# Designing a minibinder against Rickettsiales chorismate mutase

The target was chorismate mutase from a Rickettsiales bacterium.

Target sequence: MKMVKKFSSIHEVRSSIDKLDLKIMELISQRKQLVEHAVKHKSKEQIVDQERIDDMLHNLSIMAEKKCLPKSMVIDIWRSMIRGFINYEKENFDKIKKD

Starting binder sequence: NEEEEEEEEEFLALVQQIMRELEEMKEELAREGEEELAEILENALFIMELLVDDFLEGDISFEEFVRQIIKALERIARKMEEVLEQ

The predicted pose of the binder on its target:
């Protein structure tokens, strides 16, 4: 679907952003569930997986270019997400294993 | 025990010095338009930060930290060689 550029005010733009953020939050929730499944196949020393992280960031750089998004912006967002999930995995490792 | 702590501190300082040198190299490569090489270094620096955090938080042993850092440096060398052979 193409985004229709019919915004009369900054308030309308912000309302649209707020709606999009709800969808992004749902996707983050889905990512959390997948990460929890991945944890069941790891040892604690494997939470920082160098090859996986490197491949992810490289592929994201390629995708950013195809979507005409600034590479640095996309990578900054994903680094924050990767670090957040790594911290989550480390703090909840034993709990996730027992589920 | 004090000698082991000193060894660990010396290695950590070496890693942090290497990271500063890699940062400078990344910036120079970016200025020269070598974006693919700079990207390799940027991603490696992020990974090395995660490893340093893991070590400082006690989540990996010193021996594992050493092995993981060496692995990261080897990945840098391999990926840069692959780009330069193109």
């Amino acid at each position: 679907m193409k985004m229709v550029k019919k915004f009369s005010s900054i308030h309308e733009v912000r309302s649209s952003i707020d709606k999009l953020d709800l969808k992004i939050m749902e996707l983050i929730s889905q990512r959390k569930q997948l990460v929890e499944h991945a944890v069941k196949h790891k040892s604690k020393e494997q939470i920082v997986d160098q090859e996986r992280i490197d491949d992810m960031l490289h592929n994201l750089s390629i995708m950013a270019e195809k979507k005409c998004l600034p590479k640095s912006m996309v990578i900054d967002i994903w680094r924050s997400m990767i670090r957040g999930f790594i911290n989550y995995e480390k703090e909840n490792f034993d709990k996730i294993k027992k589920d | 025990n004090e000698e082991e702590e000193e060894e660990e501190e010396e290695f950590l300082a070496l890693v942090q010095q290497i990271m500063r040198e890699l940062e400078e190299m990344k910036e120079e490569l970016a200025r020269e338009g070598e974006e693919e090489l700079a990207e390799i270094l940027e991603n490696a620096l992020f990974i090395m930060e995660l490893l340093v955090d893991d070590f400082l938080e006690g989540d990996i042993s010193f021996e594992e930290f050493v092995r993981q850092i060496i692995k990261a440096l080897e990945r840098i060398a391999r990926k840069m060689e692959e780009v330069l052979e193109q």

All structures here were computed, and the effects on binding are predictions that no experiment has tested.

## The middle of binder helix 2

The first mutant, Phe46Ala/Leu51His, was predicted to destabilize the complex severely. In the starting binder, Phe46 lay against the target's Ile53, Leu57, Arg79 and Ile82, while Leu51 only grazed target Val48 and Gln50. The mutant could not be placed reliably on the target. Removing a ring from that largely nonpolar patch seemed the likelier cause, although the histidine may have contributed.

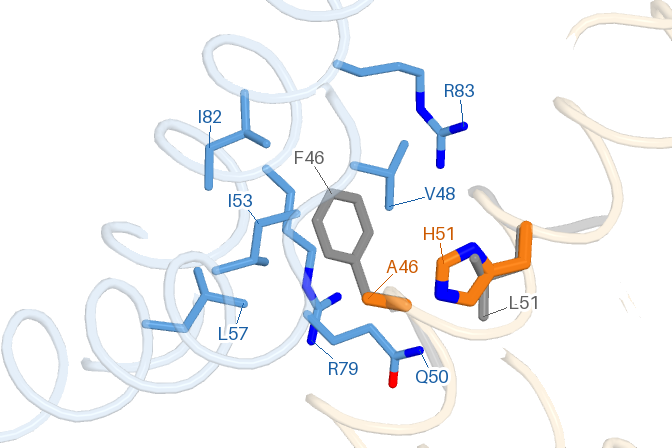
Phe46Ala/Leu51His laid onto the starting pose near target Val48, Ile53, Leu57, Arg79 and Ile82, with old side chains gray, new ones orange and target residues blue. Each close-up shows one of several predicted models, with close polar atoms joined by dashes; a bond that most other predictions lack is treated as absent in the text.

Leu50Val/Lys71Leu was expected to hurt. The binder's Leu50 had reached target Val48, Arg83 and Ile86, but the shorter valine kept only Val48. Position 71 on helix 3 stayed marginal either way, which pointed to the lost packing.

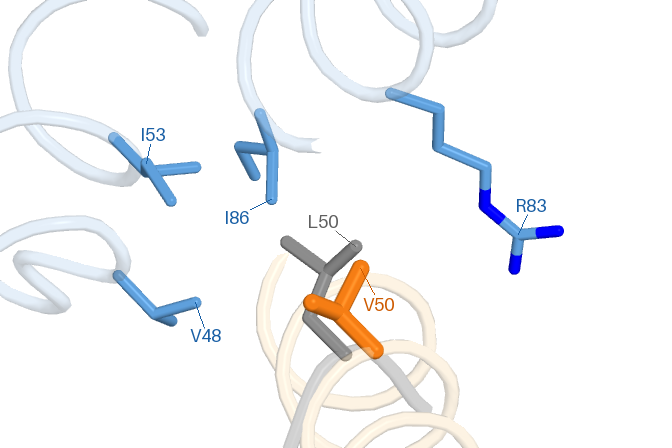
Leu50Val with target Val48, Ile53, Arg83 and Ile86.

By the model, Leu50Gln/Gln68Arg was less likely to bind than the starting design. The new glutamine kept target Val48 and Ile86 but lost Arg83, and it put a polar amide between nonpolar side chains. On helix 3, arginine traded Gln68's hydrogen bonds with target Gln50 for bonds to the target backbone at Glu45 and Val48. Either change could have been responsible.

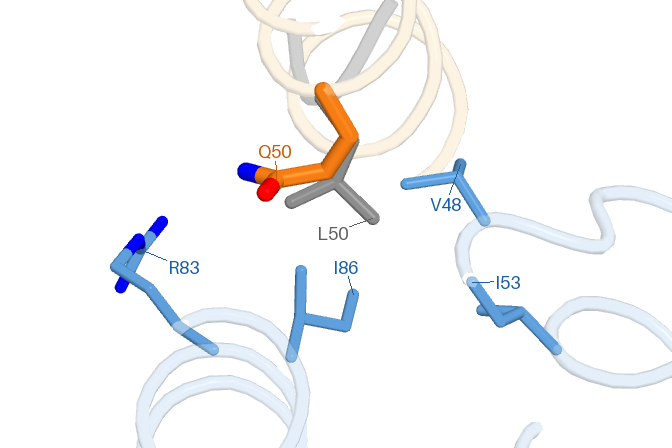
Leu50Gln with target Val48, Ile53, Arg83 and Ile86.

## From helix 2 through the loop to helix 3

Asp59Asn, in the binder's loop, was predicted to stabilize the complex, and it became the current lead. Asparagine gave up a salt bridge to target Lys90, yet nearby the binder's Asp54 settled against target Val48 and its Ile60 against target Glu45. With binder Asp54 and Glu57 already pairing with Lys90, another carboxylate may have crowded the area with negative charge.

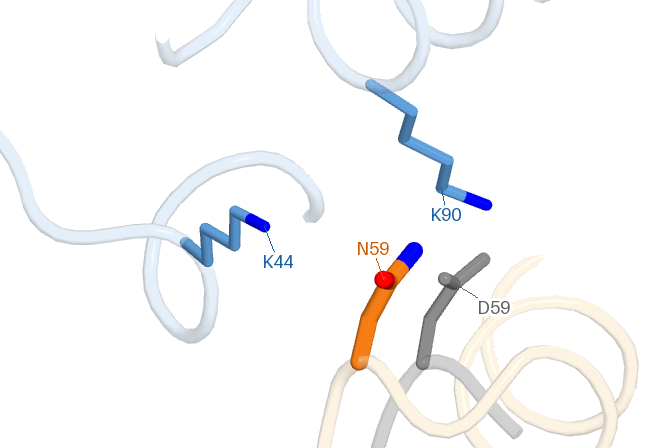
Asp59Asn with target Lys44 and Lys90.

Glu42Asn/Phe46Tyr left predicted binding essentially unchanged and was not kept. Asparagine replaced the salt bridge to target Arg79 with hydrogen bonds. Tyrosine held much the same patch as phenylalanine and added hydrogen bonds to the target backbone at Arg79 and Arg83, suggesting that either aromatic ring could fit.

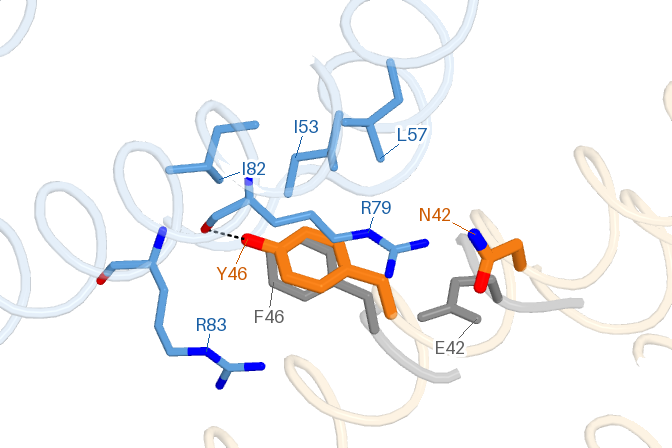
Glu42Asn/Phe46Tyr with target Ile53, Leu57, Arg79, Ile82 and Arg83.

Asp54Trp/Asn59Trp/Lys71Asn was expected to hurt badly. The binder's Trp54 spread over target Ile47, Val48, Ile86 and Lys90, and its Trp59 lay on target Lys44 and Lys90. However, Asp54's salt bridge to Lys90 disappeared, and position 71 drew back from target Gln50. The added contacts did not explain the result, though such bulky rings may have been hard to accommodate together.

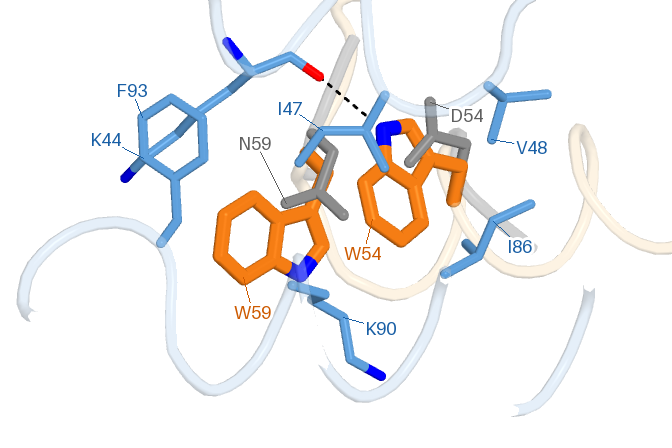
Asp54Trp/Asn59Trp with target Lys44, Ile47, Val48, Ile86 and Lys90.

Glu57Asp/Glu64Val/Gln68Asn was predicted to boost binding and took over as the current lead. The binder's Asp57 preserved the salt bridge to target Lys90, and its Asn68 kept a backbone hydrogen bond with target Gln50. Valine packed against target Glu45, where Glu64 had made no lasting contact, and binder Arg67 formed a salt bridge with that same glutamate. Removing an acid near an acid plausibly helped, but no mutant isolated it.

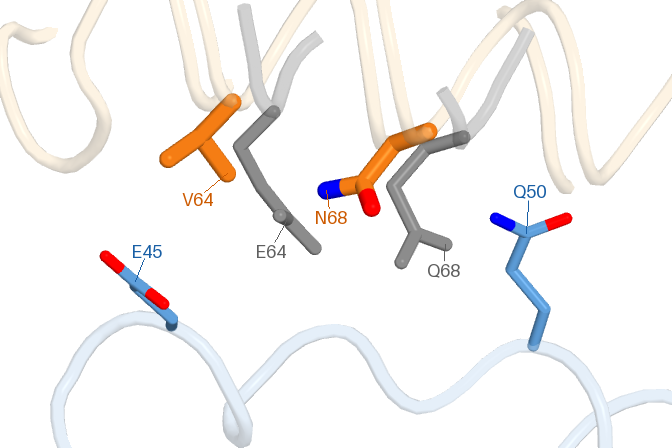
Glu64Val/Gln68Asn with target Glu45 and Gln50.

Asp54Ser/Asn59Asp made the binder less likely to bind, by the model. Serine reduced the salt bridge with target Lys90 to a hydrogen bond and lost target Val48. Restoring aspartate to the loop removed the hydrogen bond that Asn59 had by then made to the backbone of target Lys44, consistent with the earlier preference for asparagine.

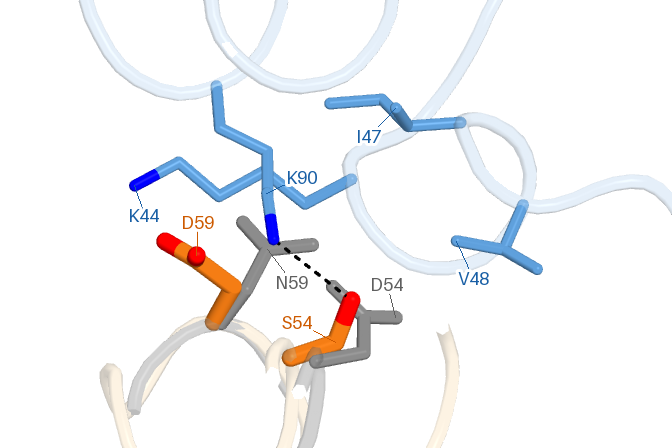
Asp54Ser/Asn59Asp with target Lys44, Ile47, Val48 and Lys90.

## The helical faces opposite target Arg79 and Asp54

Phe46Leu/Asp54Gln was predicted to diminish binding. Leucine still touched target Arg79 and Arg83 but no longer reached Ile53, Leu57 or Ile82, the nonpolar part of the patch. Glutamine found the backbone of target Lys44 but let go of Lys90, so both sites lost something.

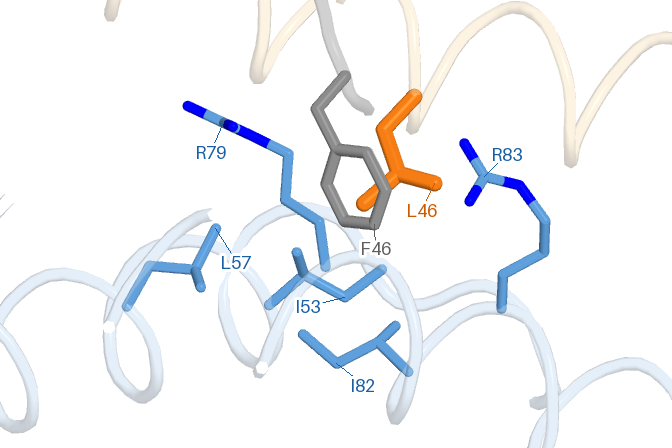
Phe46Leu with target Ile53, Leu57, Arg79, Ile82 and Arg83.

The helix 3 mutant Lys71Asn/Arg75Ala was expected to hurt. The binder's Arg75 had packed against target Glu51 and Asp54 and formed salt bridges with both, which alanine could not do. Since position 71 remained peripheral, the missing arginine was the more plausible explanation.

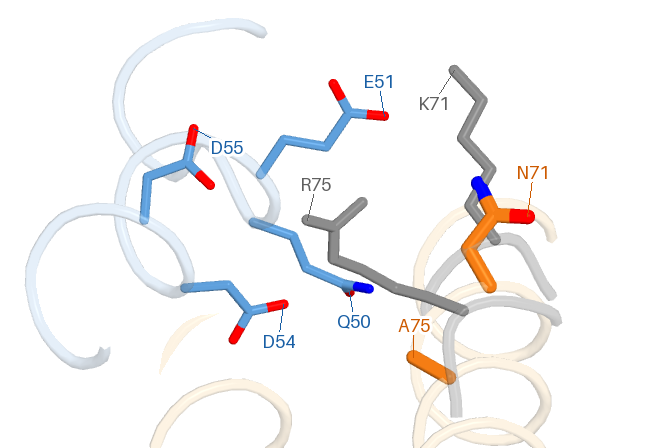
Lys71Asn/Arg75Ala with target Gln50, Glu51, Asp54 and Asp55.

With Glu42Ser/Ala72Phe, the complex was predicted to be more stable, and both mutations were carried forward. Serine hydrogen-bonded to target Arg79 in place of the salt bridge, and binder Asn43 joined in. Phenylalanine laid a ring across target Gln50 and Asp54, where alanine had offered a backbone hydrogen bond to Gln50. The extra buried surface may have helped, though the two mutations were not separated.

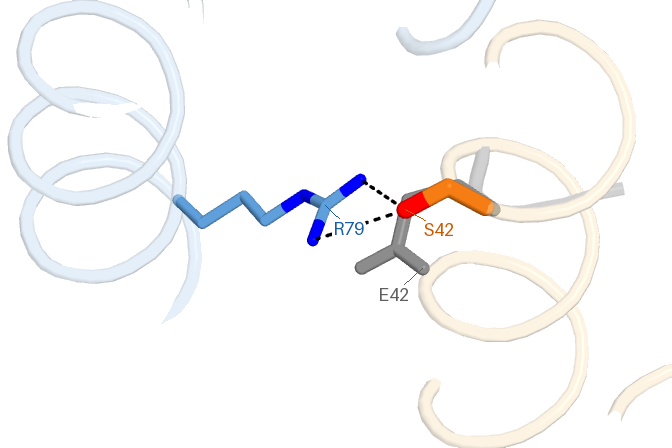
Glu42Ser with target Arg79.

## Contacts around target Glu45 and Lys90

Asp54Ser/Arg67His was expected to help, and it became the current lead. Serine again hydrogen-bonded to target Lys90, while histidine made no steady contact at a position that by now only brushed target Glu45. Meanwhile binder Leu50 regained target Val48, and binder Asn59 packed against Lys90. Because the same serine had fared worse alongside Asp59, its value probably depended on its surroundings.

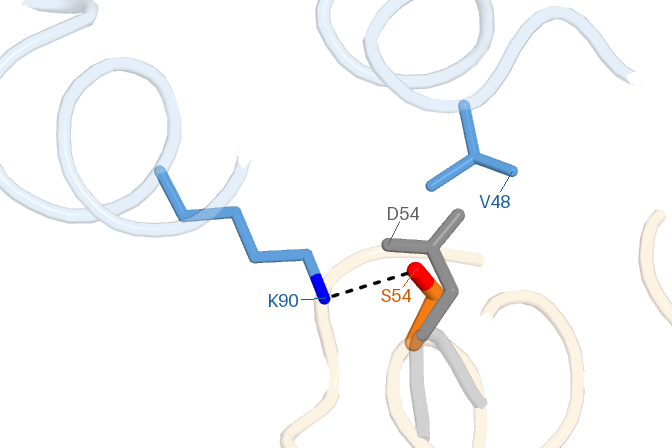
Asp54Ser with target Val48 and Lys90.

The model made Val64Ala/Asn68Gln less likely to bind. Alanine scarcely reached target Glu45, and glutamine exchanged Asn68's packing on target Gln50 for a backbone hydrogen bond. The result suggested that close packing mattered along this stretch of helix 3.

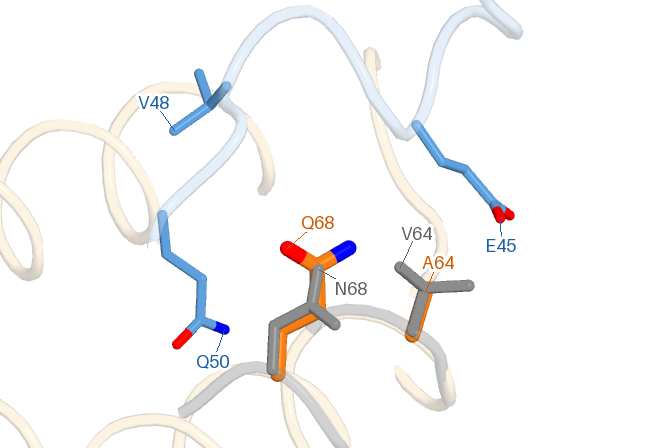
Val64Ala/Asn68Gln with target Glu45, Val48 and Gln50.

## The target's acidic patch and the region around Arg79

Lys71Tyr/Arg75Asn/Lys79Ser was predicted to diminish binding sharply. The new tyrosine and asparagine both hydrogen-bonded to target Glu51. But binder Arg75 had been paired with target Asp54 and Asp55, and binder Lys79 with target Asp54, and those salt bridges all vanished. Neutral hydrogen bonds appeared to be a poor substitute for positive charge against this cluster of acids.

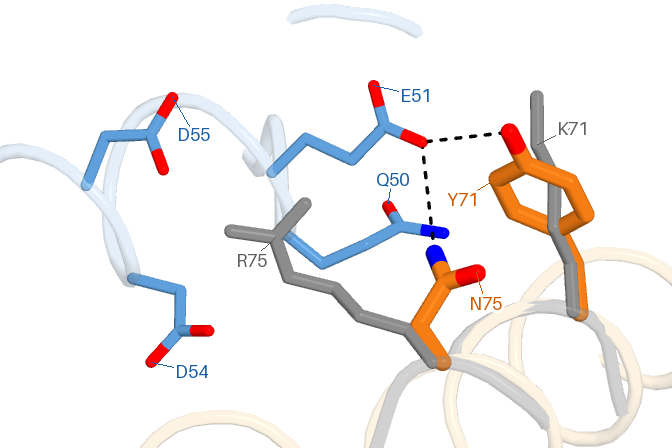
Lys71Tyr/Arg75Asn with target Gln50, Glu51, Asp54 and Asp55.

Ser42Ala/Asn68Ile/Ile76Val was expected to hurt. Alanine lost serine's hydrogen bonds to target Arg79, and binder Asn43 lost its own. Isoleucine at 68 still packed on target Gln50, while valine gave up a faint contact with target Asp54, which binder Phe72 also left. The loss of polar partners for Arg79 was one likely cost.

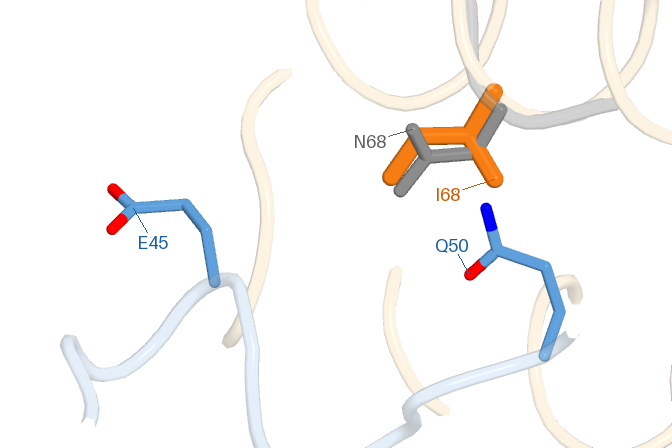
Asn68Ile with target Glu45 and Gln50.

For Phe46Leu/Lys79Asp, the prediction was a strongly destabilized complex. No dependable binding pose emerged. The mutant removed the ring resting on target Leu57, Arg79 and Ile82, and it put an acid where a lysine had paired with target Asp54. Lost packing and charge repulsion may have compounded each other.

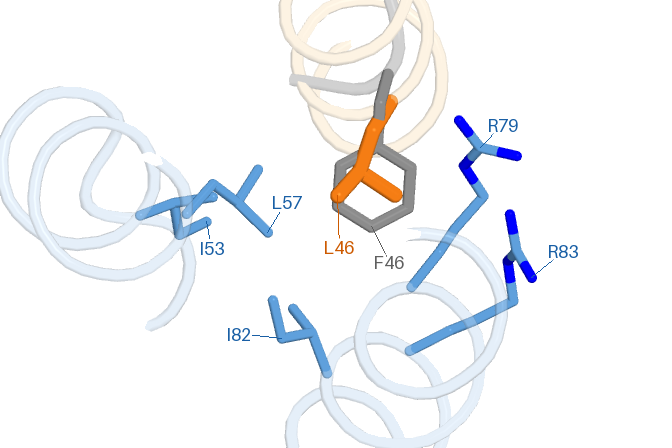
Phe46Leu with target Ile53, Leu57, Arg79, Ile82 and Arg83.

Glu49Ala/Lys71Arg was expected neither to help nor to hurt, and the current lead stood. Alanine dropped a salt bridge to target Arg83, while arginine gained one to target Glu51. The effects may have canceled, or both may have been small.

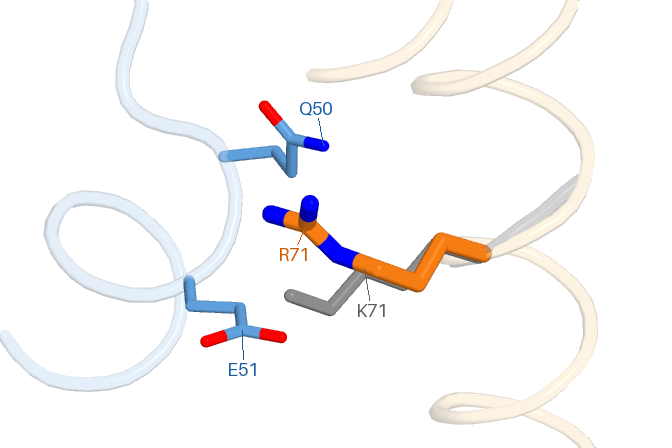
Lys71Arg with target Gln50 and Glu51.

## What the target wants from a binder

The best design came from the Asp54Ser/Arg67His mutant and carried Glu42Ser/Asp54Ser/Glu57Asp/Asp59Asn/Glu64Val/Arg67His/Gln68Asn/Ala72Phe relative to the start. By the model, it was far more likely to bind than the starting design, and its interface was predicted with confidence.

Final binder sequence: NEEEEEEEEEFLALVQQIMRELEEMKEELAREGEEELAEILSNALFIMELLVDSFLDGNISFEVFVHNIIKFLERIARKMEEVLEQ

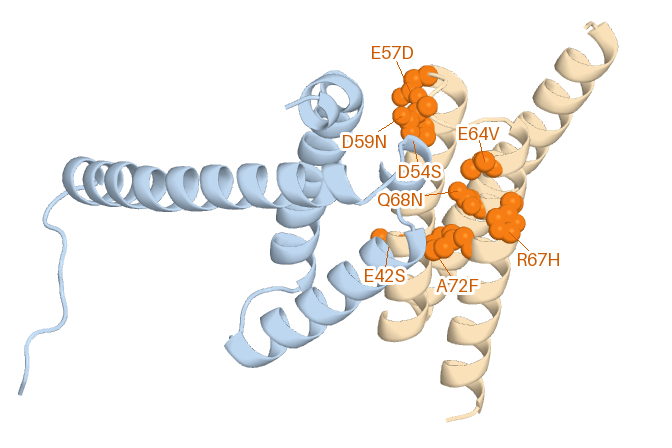
The final complex, with the target pale blue, the binder pale orange and the side chains that differ from the start as orange spheres.

On binder helix 2, the predictions favored an aromatic ring at 46, against target Leu57, Arg79 and Ile82, and leucine at 50, against target Val48, Arg83 and Ile86. Serine at 42 supplied hydrogen bonds to target Arg79. Around target Lys90, the favored arrangement was an acid at binder position 57, serine at 54 and a neutral asparagine at 59.

On helix 3, the predictions favored Val64 against target Glu45, Asn68 and Phe72 against target Gln50, and positive charge at binder positions 75 and 79, facing the target's Glu51, Asp54 and Asp55.

They argued against nonaromatic side chains at binder position 46, shorter or polar ones at 50, an acid at 59, paired tryptophans at 54 and 59, and loss of the basic residues at 75 and 79. Apart from Asp59Asn, these preferences were inferred from combined mutations, so the share due to each position remained uncertain.